Mutating an antibody Fv against the Ribonuclease 3 DRBM domain

The target was the DRBM domain of Ribonuclease 3 from Bordetella pertussis: DAKTLLQEFLQGRKLALPQYTVVATHGAAHSQQFEVECAIPALEIKIVAPGASRRAAEQSAAKVALEAAQA

The starting Fv, with its heavy chain (HC) and light chain (LC) each numbered sequentially, was: VH: QVQLVQSGAEVKKPGASVKVSCKASGYRFTVYTMNWVRQAPGQGLEWMGWISLYFGSTDYAQKVQGRVTMTADTSTSTAYMDLRSLRSDDTAVYYCARQLVIKKNKVEAVWGQGTTVTVSS VL: DIVMTQTPLSLSVTPGQPASISCKSSQSLVYSGGSTRLYWYLQKPGQPPQLLIYEVSNRASGVPDRFSGSGSGTDFTLKISRVEAEDVGIYYCMQKLAGRQTFGQGTKVEIK

Structure prediction before any mutation:
């Protein structure tokens, strides 16, 4: 998954692991939405992404962060 | 470079629907969330919702909930916003805007050029 | 939803003079990590909005240093140290803390 791929990418470069922070939650019980920030301090990358669960938002943020890191 | 190019202007009657397209280039389309924002004549900006292409999930603004569907075609790198049961107060310029990316204190902010939708009887 | 209130709604400025725009949010825009989710956009006539300031005070790429943002919590300010003709347009503050974006009403800046 994206979190694991990002972790492996950073470890291969001997960089600190990503920091994940829930920055918002909202919605009714059957349509909850989360927003998670993925920060990579060594690369000065900060991505916030939404998801229907904390884990989904984390995976989405990690995918964008990995794309940014590889650019 | 990263670009978002939107479909052309539309004129519709009340009760009809409109589907605005937003073609992406210069980045990996399926990785990023796409937002839709509209602006009625002489008014401010109003967020309509987003679609996460990674998971295919959406969240819509309350004002348009039930009338909007946001979709994407990954084979053409095109996002769509379909607004149904049009009313005269849906007359606006509709924008797509890609999720912001911050790297090394640089921010990539990408908006489409806008699509004018006019709803009149 | 978080309500964003801008003042003034209209501003007429002599070229070369400063301008200041206030934006107040109905609740704090600081999330648990300490960053503040407040953004400023400029929409020039006939154009889509362009990002000026992200996270309160950081200038976007290509934005001149005469633009500065400041503030904290619920009170934010955009300043233009010397207004130029190219700065004409409508300025919006925007928040995206609560999972949904909301914009201020806009401040129209004109040259008198």
């Amino acid at each position: 998954d994206a979190k694991t791929l990002l972790q492996e990418f950073l470890q291969g470069r001997k960089l600190a692991l990503p920091q994940y922070t829930v920055v918002a939650t909202h919605g009714a019980a059957h349509s909850q939405q989360f927003e998670v920030e993925c920060a990579i301090p060594a690369l000065e990358i900060k991505i916030v992404a939404p998801g229907a669960s904390r884990r989904a938002a984390e995976q989405s943020a990690a995918k964008v962060a990995l794309e940014a890191a590889q650019a | 470079q990263v670009q978002l190019v939107q479909s052309g202007a539309e004129v519709k009657k009340p009760g009809a629907s409109v589907k605005v397209s937003c073609k992406a280039s210069g980045y990996r389309f399926t990785v990023y969330t796409m937002n839709w924002v509209r602006q009625a004549p002489g008014q401010g900006l109003e967020w309509m919702g987003w679609i996460s292409l990674y998971f295919g999930s959406t969240d819509y603004a309350q004002k348009v909930q039930g009338r909007v569907t946001m979709t994407a075609d990954t084979s053409t790198s095109t996002a769509y916003m379909d607004l149904r049961s049009l009313r005269s107060d849906d007359t606006a310029v509709y924008y797509c805007a890609r999720q912001l990316v911050i790297k090394k204190n640089k921010v990539e902010a990408v908006w489409g050029q806008g699509t004018t939708v006019t709803v009149s009887s | 939803d978080i309500v964003m209130t801008q003042t003034p709604l209209s501003l007429s400025v002599t070229p070369g003079q400063p301008a200041s725009i206030s934006c107040k949010s109905s609740q704090s825009l600081v999330y648990s990590g300490g960053s503040t989710r407040l953004y400023w956009y400029l929409q020039k006539p006939g154009q889509p909005p362009q990002l000026l300031i992200y996270e309160v005070s950081n200038r976007a790429s290509g934005v001149p240093d005469r633009f500065s943002g400041s503030g904290s919590g619920t009170d934010f300010t955009l300043k233009i140290s010397r207004v130029e003709a190219e700065d004409v347009g409508i300025y919006y503050c925007m928040q995206k803390l609560a999972g949904r974006q909301t914009f201020g009403q806009g401040t129209k800046v004109e040259i008198k």

Every structure and binding effect described here was computed rather than measured.

The first candidate changed LC glycine 33, which had no steady target contact, to asparagine. Predicted binding showed no real change from the parent, meaning the best design so far. LC Asn33 hydrogen-bonded to target Glu37, but that bond may only have replaced one with water. The mutation was set aside.

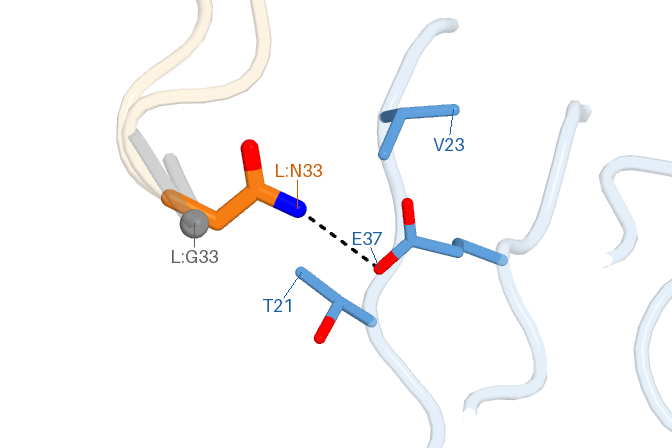
LC glycine 33 to asparagine near target Thr21, Val23 and Glu37, with the old residue gray, the new one orange and the target's residues blue. Each close-up shows one of several predicted models, with close polar atoms joined by dashes; a bond that most other predictions lack is treated as absent in the text.

Next came LC serine 32 to glycine, where the serine had grazed target Thr21 and Val22. Judged against the parent, this improved predicted binding, and the candidate became the new parent. LC Gly32 merely brushed target Thr21, so the contacts did not explain the gain. Glycine's flexibility may have let the loop settle more comfortably.

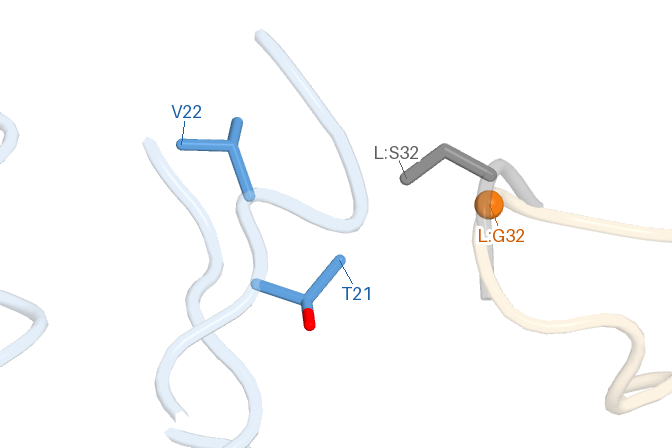
LC serine 32 to glycine, beside target Thr21 and Val22.

HC serine 52, in light contact with target Pro50 and Ser60, was then changed to alanine. With this mutation applied, predicted binding fell sharply, and the parent stayed. The complex could not be modelled reliably, so there were no new contacts to read. Alanine lacks only the serine's hydroxyl, which may have supported the shape of CDR-H2.

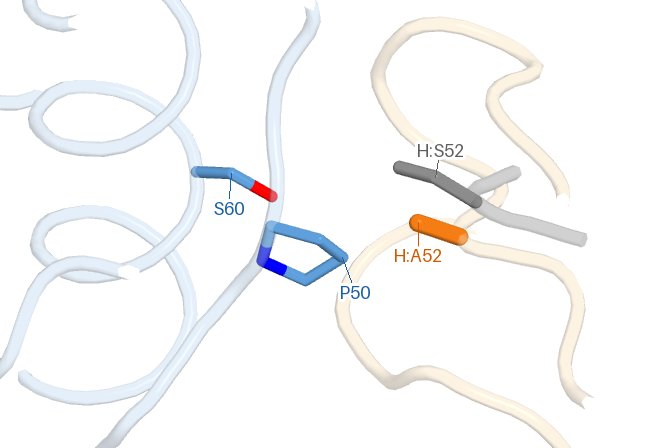
HC serine 52 to alanine, beside target Pro50 and Ser60.

Another candidate paired HC threonine 30 to serine with LC alanine 98 to glycine. The threonine had no lasting target contact, while the alanine skimmed target Ala24 and His26. In this variant, modelled recognition about equalled the parent's, and neither mutation was kept. The LC Gly98 backbone hydrogen-bonded to target His26, and HC Ile102 met target Lys46. LC Tyr31 gained contact with target Val22 and Ala24 but lost its hold on Glu37, so gains and losses may have cancelled.

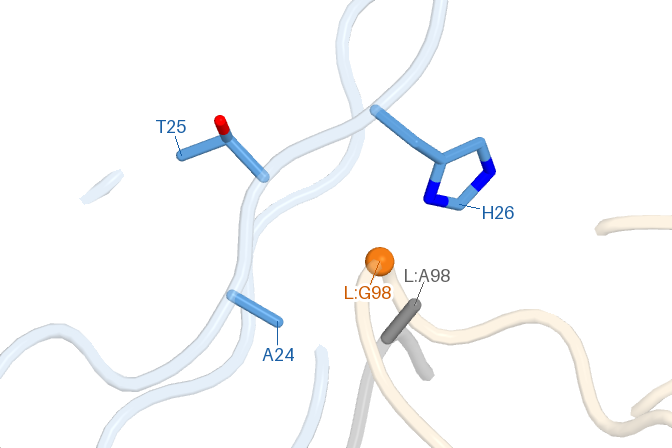
LC alanine 98 to glycine, near target Ala24, Thr25 and His26.

HC phenylalanine 55 to asparagine came with HC lysine 104 to arginine. The phenylalanine had rested on target helix residues Ala56, Gln59 and Ser60, and the lysine lay against target Glu44, their backbones hydrogen-bonded. The pair read as a gain for predicted binding and was carried forward. HC Asn55 hydrogen-bonded to the backbone of target Pro50. HC Arg104 kept the lysine's contacts, packed against target Leu43 and bonded to the Ala42 backbone. Both side chains can donate hydrogen bonds to exposed carbonyls, which may have helped, though neither could be credited alone.

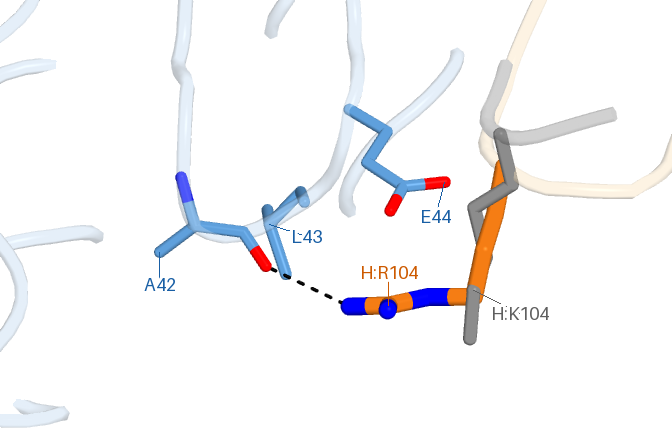
HC lysine 104 to arginine, beside target Ala42, Leu43 and Glu44.

The following candidate combined HC tyrosine 54 to histidine with HC asparagine 55 to aspartate. The tyrosine had covered target Gln59, Ser60 and Lys63, while the asparagine held the Pro50 backbone. The computed result was a large regression from the parent, and both were dropped. HC His54 kept target Gln59 and Ser60 but missed Lys63, and HC Asp55 only grazed target Gly51, Ala52 and Ala56. The smaller ring and aspartate's inability to donate a hydrogen bond could each have contributed.

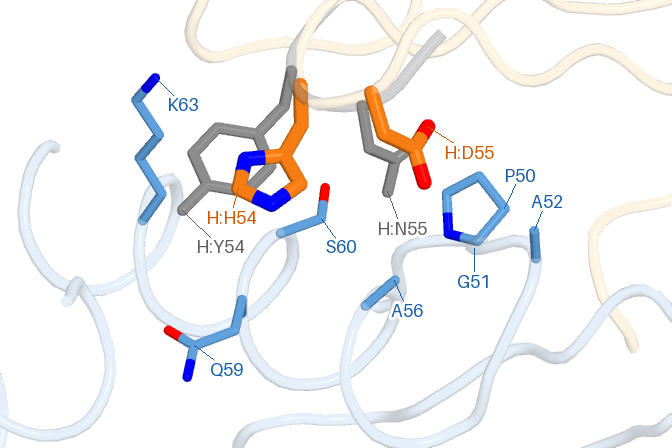
HC tyrosine 54 to histidine and asparagine 55 to aspartate, near target Pro50, Ala56, Gln59, Ser60 and Lys63.

HC tyrosine 54 to serine was tried with LC alanine 98 to asparagine. The tyrosine lay on the target helix as before, and the alanine brushed target Ala24, His26 and Glu35. Compared with the parent, the pair diminished predicted binding and was discarded. HC Ser54 and Asn55 hydrogen-bonded to target Ser60, and the LC Asn98 backbone to target His26, while HC Val31 lost target Glu67. The new bonds probably could not repay the lost aromatic packing, although the LC mutation may also have mattered.

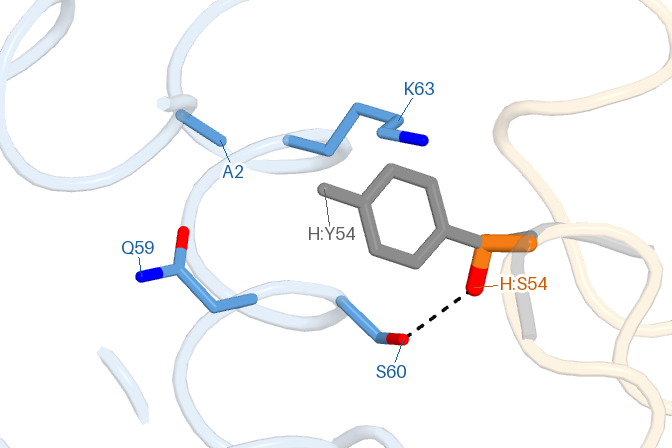
HC tyrosine 54 to serine, facing target Gln59, Ser60 and Lys63.

LC tyrosine 31 to aspartate was then joined with LC glycine 33 to asparagine. The tyrosine had packed against target Val23 and Glu37, hydrogen-bonding to the latter, whereas the glycine made no stable contact. Predicted recognition in this variant was level with that of the parent, which was retained. LC Asp31 still touched target Val23, and LC Asn33 lay on target Thr21 and Val23 and took over the Glu37 bond. LC Gly32 gained a backbone-to-backbone hydrogen bond with target Val23, and LC Arg37 a salt bridge with target Glu35, but HC Gln99 lost target Val64. It appeared to be an even trade.

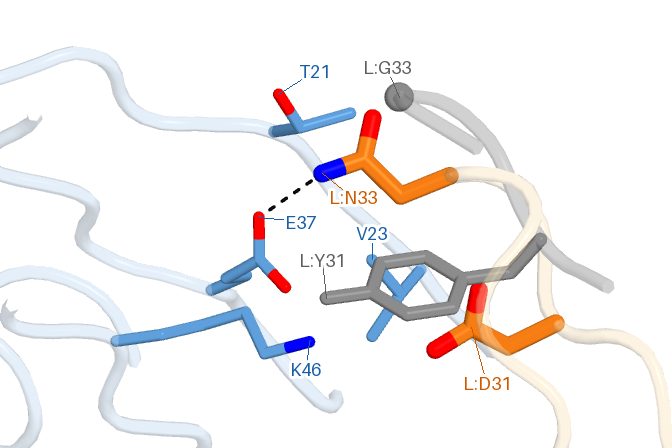
LC tyrosine 31 to aspartate and glycine 33 to asparagine, near target Thr21, Val23 and Glu37.

HC asparagine 55, bonded to the target Pro50 backbone, was next changed to tryptophan. This amounted to a loss for expected binding, so asparagine stayed. HC Trp55 packed against target Ala56 and hydrogen-bonded to its backbone and to Ser60. Despite further new contacts elsewhere, the Pro50 bond was gone and HC Gln99 left target Val64, suggesting that the bulky ring shifted the fit.

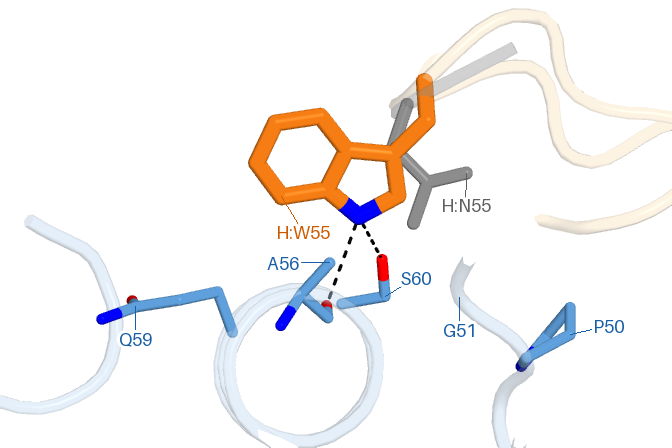
HC asparagine 55 to tryptophan, near target Pro50, Ala56 and Ser60.

HC tyrosine 54 to arginine was paired with HC serine 57 to glycine. The tyrosine had spanned target Gln59, Ser60 and Lys63, and the serine hydrogen-bonded to the target Ala52 backbone. When both were applied, computed binding dropped steeply, and the candidate was rejected. No trustworthy pose emerged to explain it. Repulsion between arginine and target Lys63 was one possibility, and a loop loosened by glycine another.

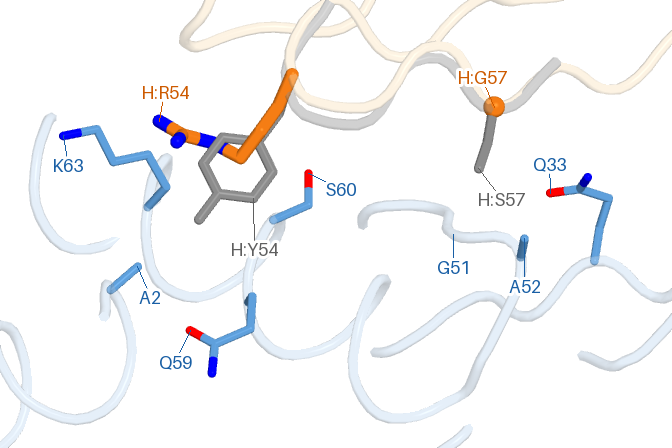
HC tyrosine 54 to arginine and serine 57 to glycine, laid onto the parent's pose near target Ala52, Gln59, Ser60 and Lys63.

LC serine 35, which hydrogen-bonded to target Lys46, was changed to glutamate. The prediction was a regression from the parent, and serine was kept. LC Glu35 formed a salt bridge with target Lys46, but LC Tyr31 lost its packing against target Glu37. The longer, charged side chain may have disturbed the loop more than the bridge was worth.

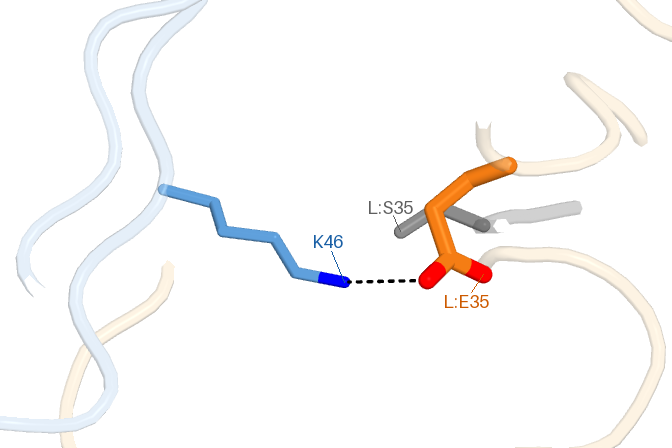
LC serine 35 to glutamate, beside target Lys46.

Another candidate carried LC tyrosine 31 to isoleucine and LC serine 35 to arginine. The tyrosine had engaged target Val23 and Glu37, and the serine target Lys46. Set against the parent, the pair greatly diminished predicted binding and was dropped. Its placement was too uncertain to assign contacts. Arginine may have crowded or repelled target Lys46, but its effect could not be separated from isoleucine's.

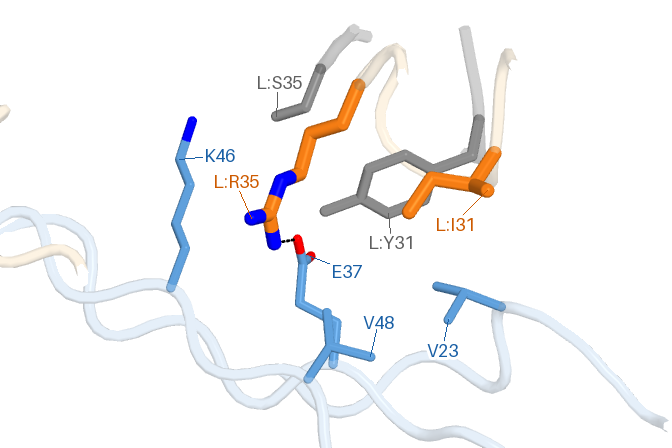
LC tyrosine 31 to isoleucine and serine 35 to arginine, laid onto the parent's pose near target Val23, Glu37 and Lys46.

LC tyrosine 31 to aspartate was next combined with LC alanine 98 to glycine. The tyrosine again held target Val23 and Glu37, and the alanine skimmed target Ala24, His26 and Glu35. In this variant, modelled recognition improved, making it the new parent. LC Asp31 rested on target Val23, and the backbones of LC Gly32 and Gly98 hydrogen-bonded to the target's Val23 backbone and His26, respectively. HC Gln99 lost target Val64. Smaller residues may have let both LC loops approach more closely. Each mutation had appeared earlier in a neutral pair, so the benefit seemed to depend on context.

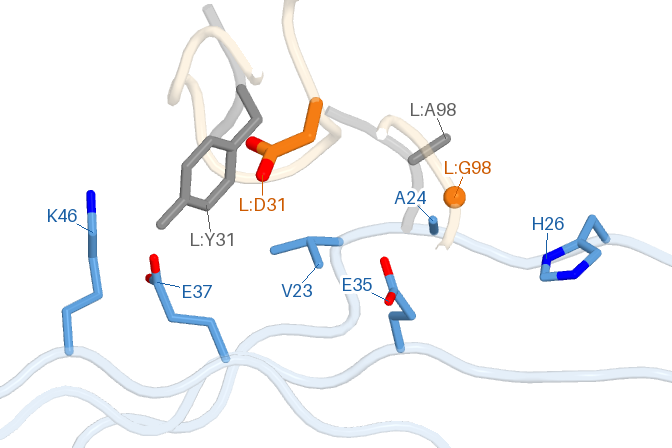
LC tyrosine 31 to aspartate and alanine 98 to glycine, near target Val23, His26, Glu35 and Glu37.

LC arginine 37, which lay against target Val48, was changed to isoleucine. This came out as a heavy loss for predicted binding, so arginine stayed. LC Ile37 made no steady contact with the target. Although hydrophobic, isoleucine was probably too short to reach the valine.

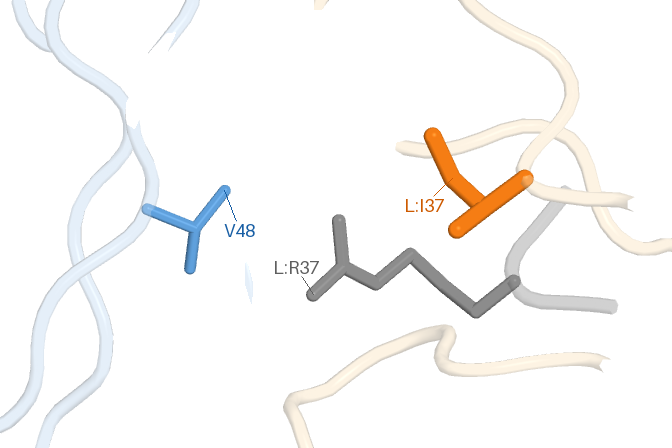
LC arginine 37 to isoleucine, with target Val48.

HC arginine 28 to isoleucine was tried with HC serine 57 to asparagine. The arginine had packed against target Glu67 and formed a salt bridge with it, close to the like-charged Lys63. In this parent, the serine only brushed target Gln33, Gly51 and Ala52. With both mutations applied, expected binding went down, and neither was kept. HC Ile28 still touched target Glu67, while HC Asn57 hydrogen-bonded to target Gln33 and rested on Ala52. Losing the salt bridge may have outweighed these additions, though neither mutation was tested alone.

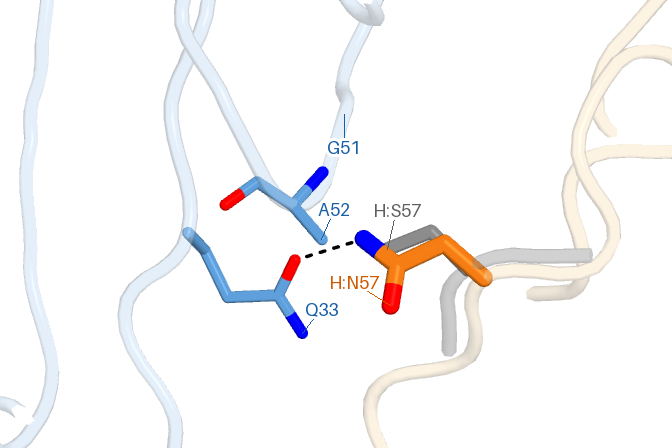
HC serine 57 to asparagine, near target Gln33, Gly51 and Ala52.

The best design overall carried HC phenylalanine 55 to asparagine, HC lysine 104 to arginine, LC tyrosine 31 to aspartate, LC serine 32 to glycine and LC alanine 98 to glycine. Its predicted binding was far better than that of the starting Fv, with moderate confidence in the modelled interface.

Its sequence was: VH: QVQLVQSGAEVKKPGASVKVSCKASGYRFTVYTMNWVRQAPGQGLEWMGWISLYNGSTDYAQKVQGRVTMTADTSTSTAYMDLRSLRSDDTAVYYCARQLVIKRNKVEAVWGQGTTVTVSS VL: DIVMTQTPLSLSVTPGQPASISCKSSQSLVDGGGSTRLYWYLQKPGQPPQLLIYEVSNRASGVPDRFSGSGSGTDFTLKISRVEAEDVGIYYCMQKLGGRQTFGQGTKVEIK

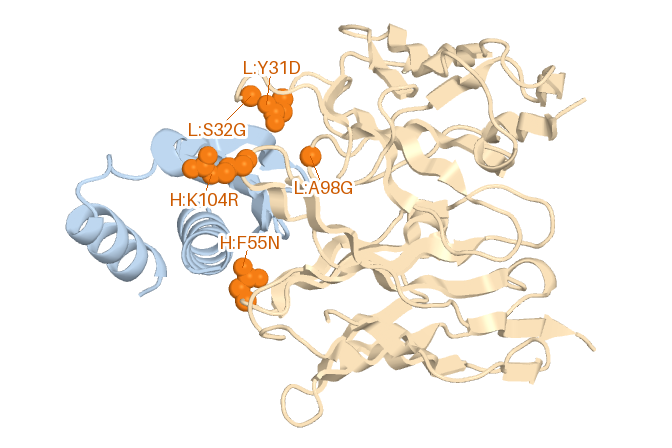
The whole final complex, with the target pale blue, the binder pale orange and the side chains that differ from the start as orange spheres.

Along the target's helix, the predictions favored a large aromatic side chain, HC Tyr54, over target Gln59, Ser60 and Lys63. Beside it they favored a compact hydrogen-bond donor, HC Asn55, for the target Pro50 backbone, and a small hydroxyl at HC Ser52. Long, positive side chains suited three sites: HC Arg28 at target Glu67, HC Arg104 at target Glu44 and LC Arg37 at target Val48, although only the last was tested alone. HC Trp50, Gln99 and Lys103 and LC Glu55 also held the modelled interface but were never varied.

Along the target's strands, the predictions favored small residues that left room for backbone hydrogen bonds: LC Asp31 and Gly32 at target Val23, together with LC Gly98 at target His26. They preferred neutral LC Ser35 beside target Lys46. They argued against removing the HC Ser52 hydroxyl, shortening LC Arg37, or placing tryptophan at HC position 55 or glutamate at LC position 35, and every pair that replaced HC Tyr54 fared worse. An added hydrogen bond or salt bridge was not enough by itself to signal better predicted binding.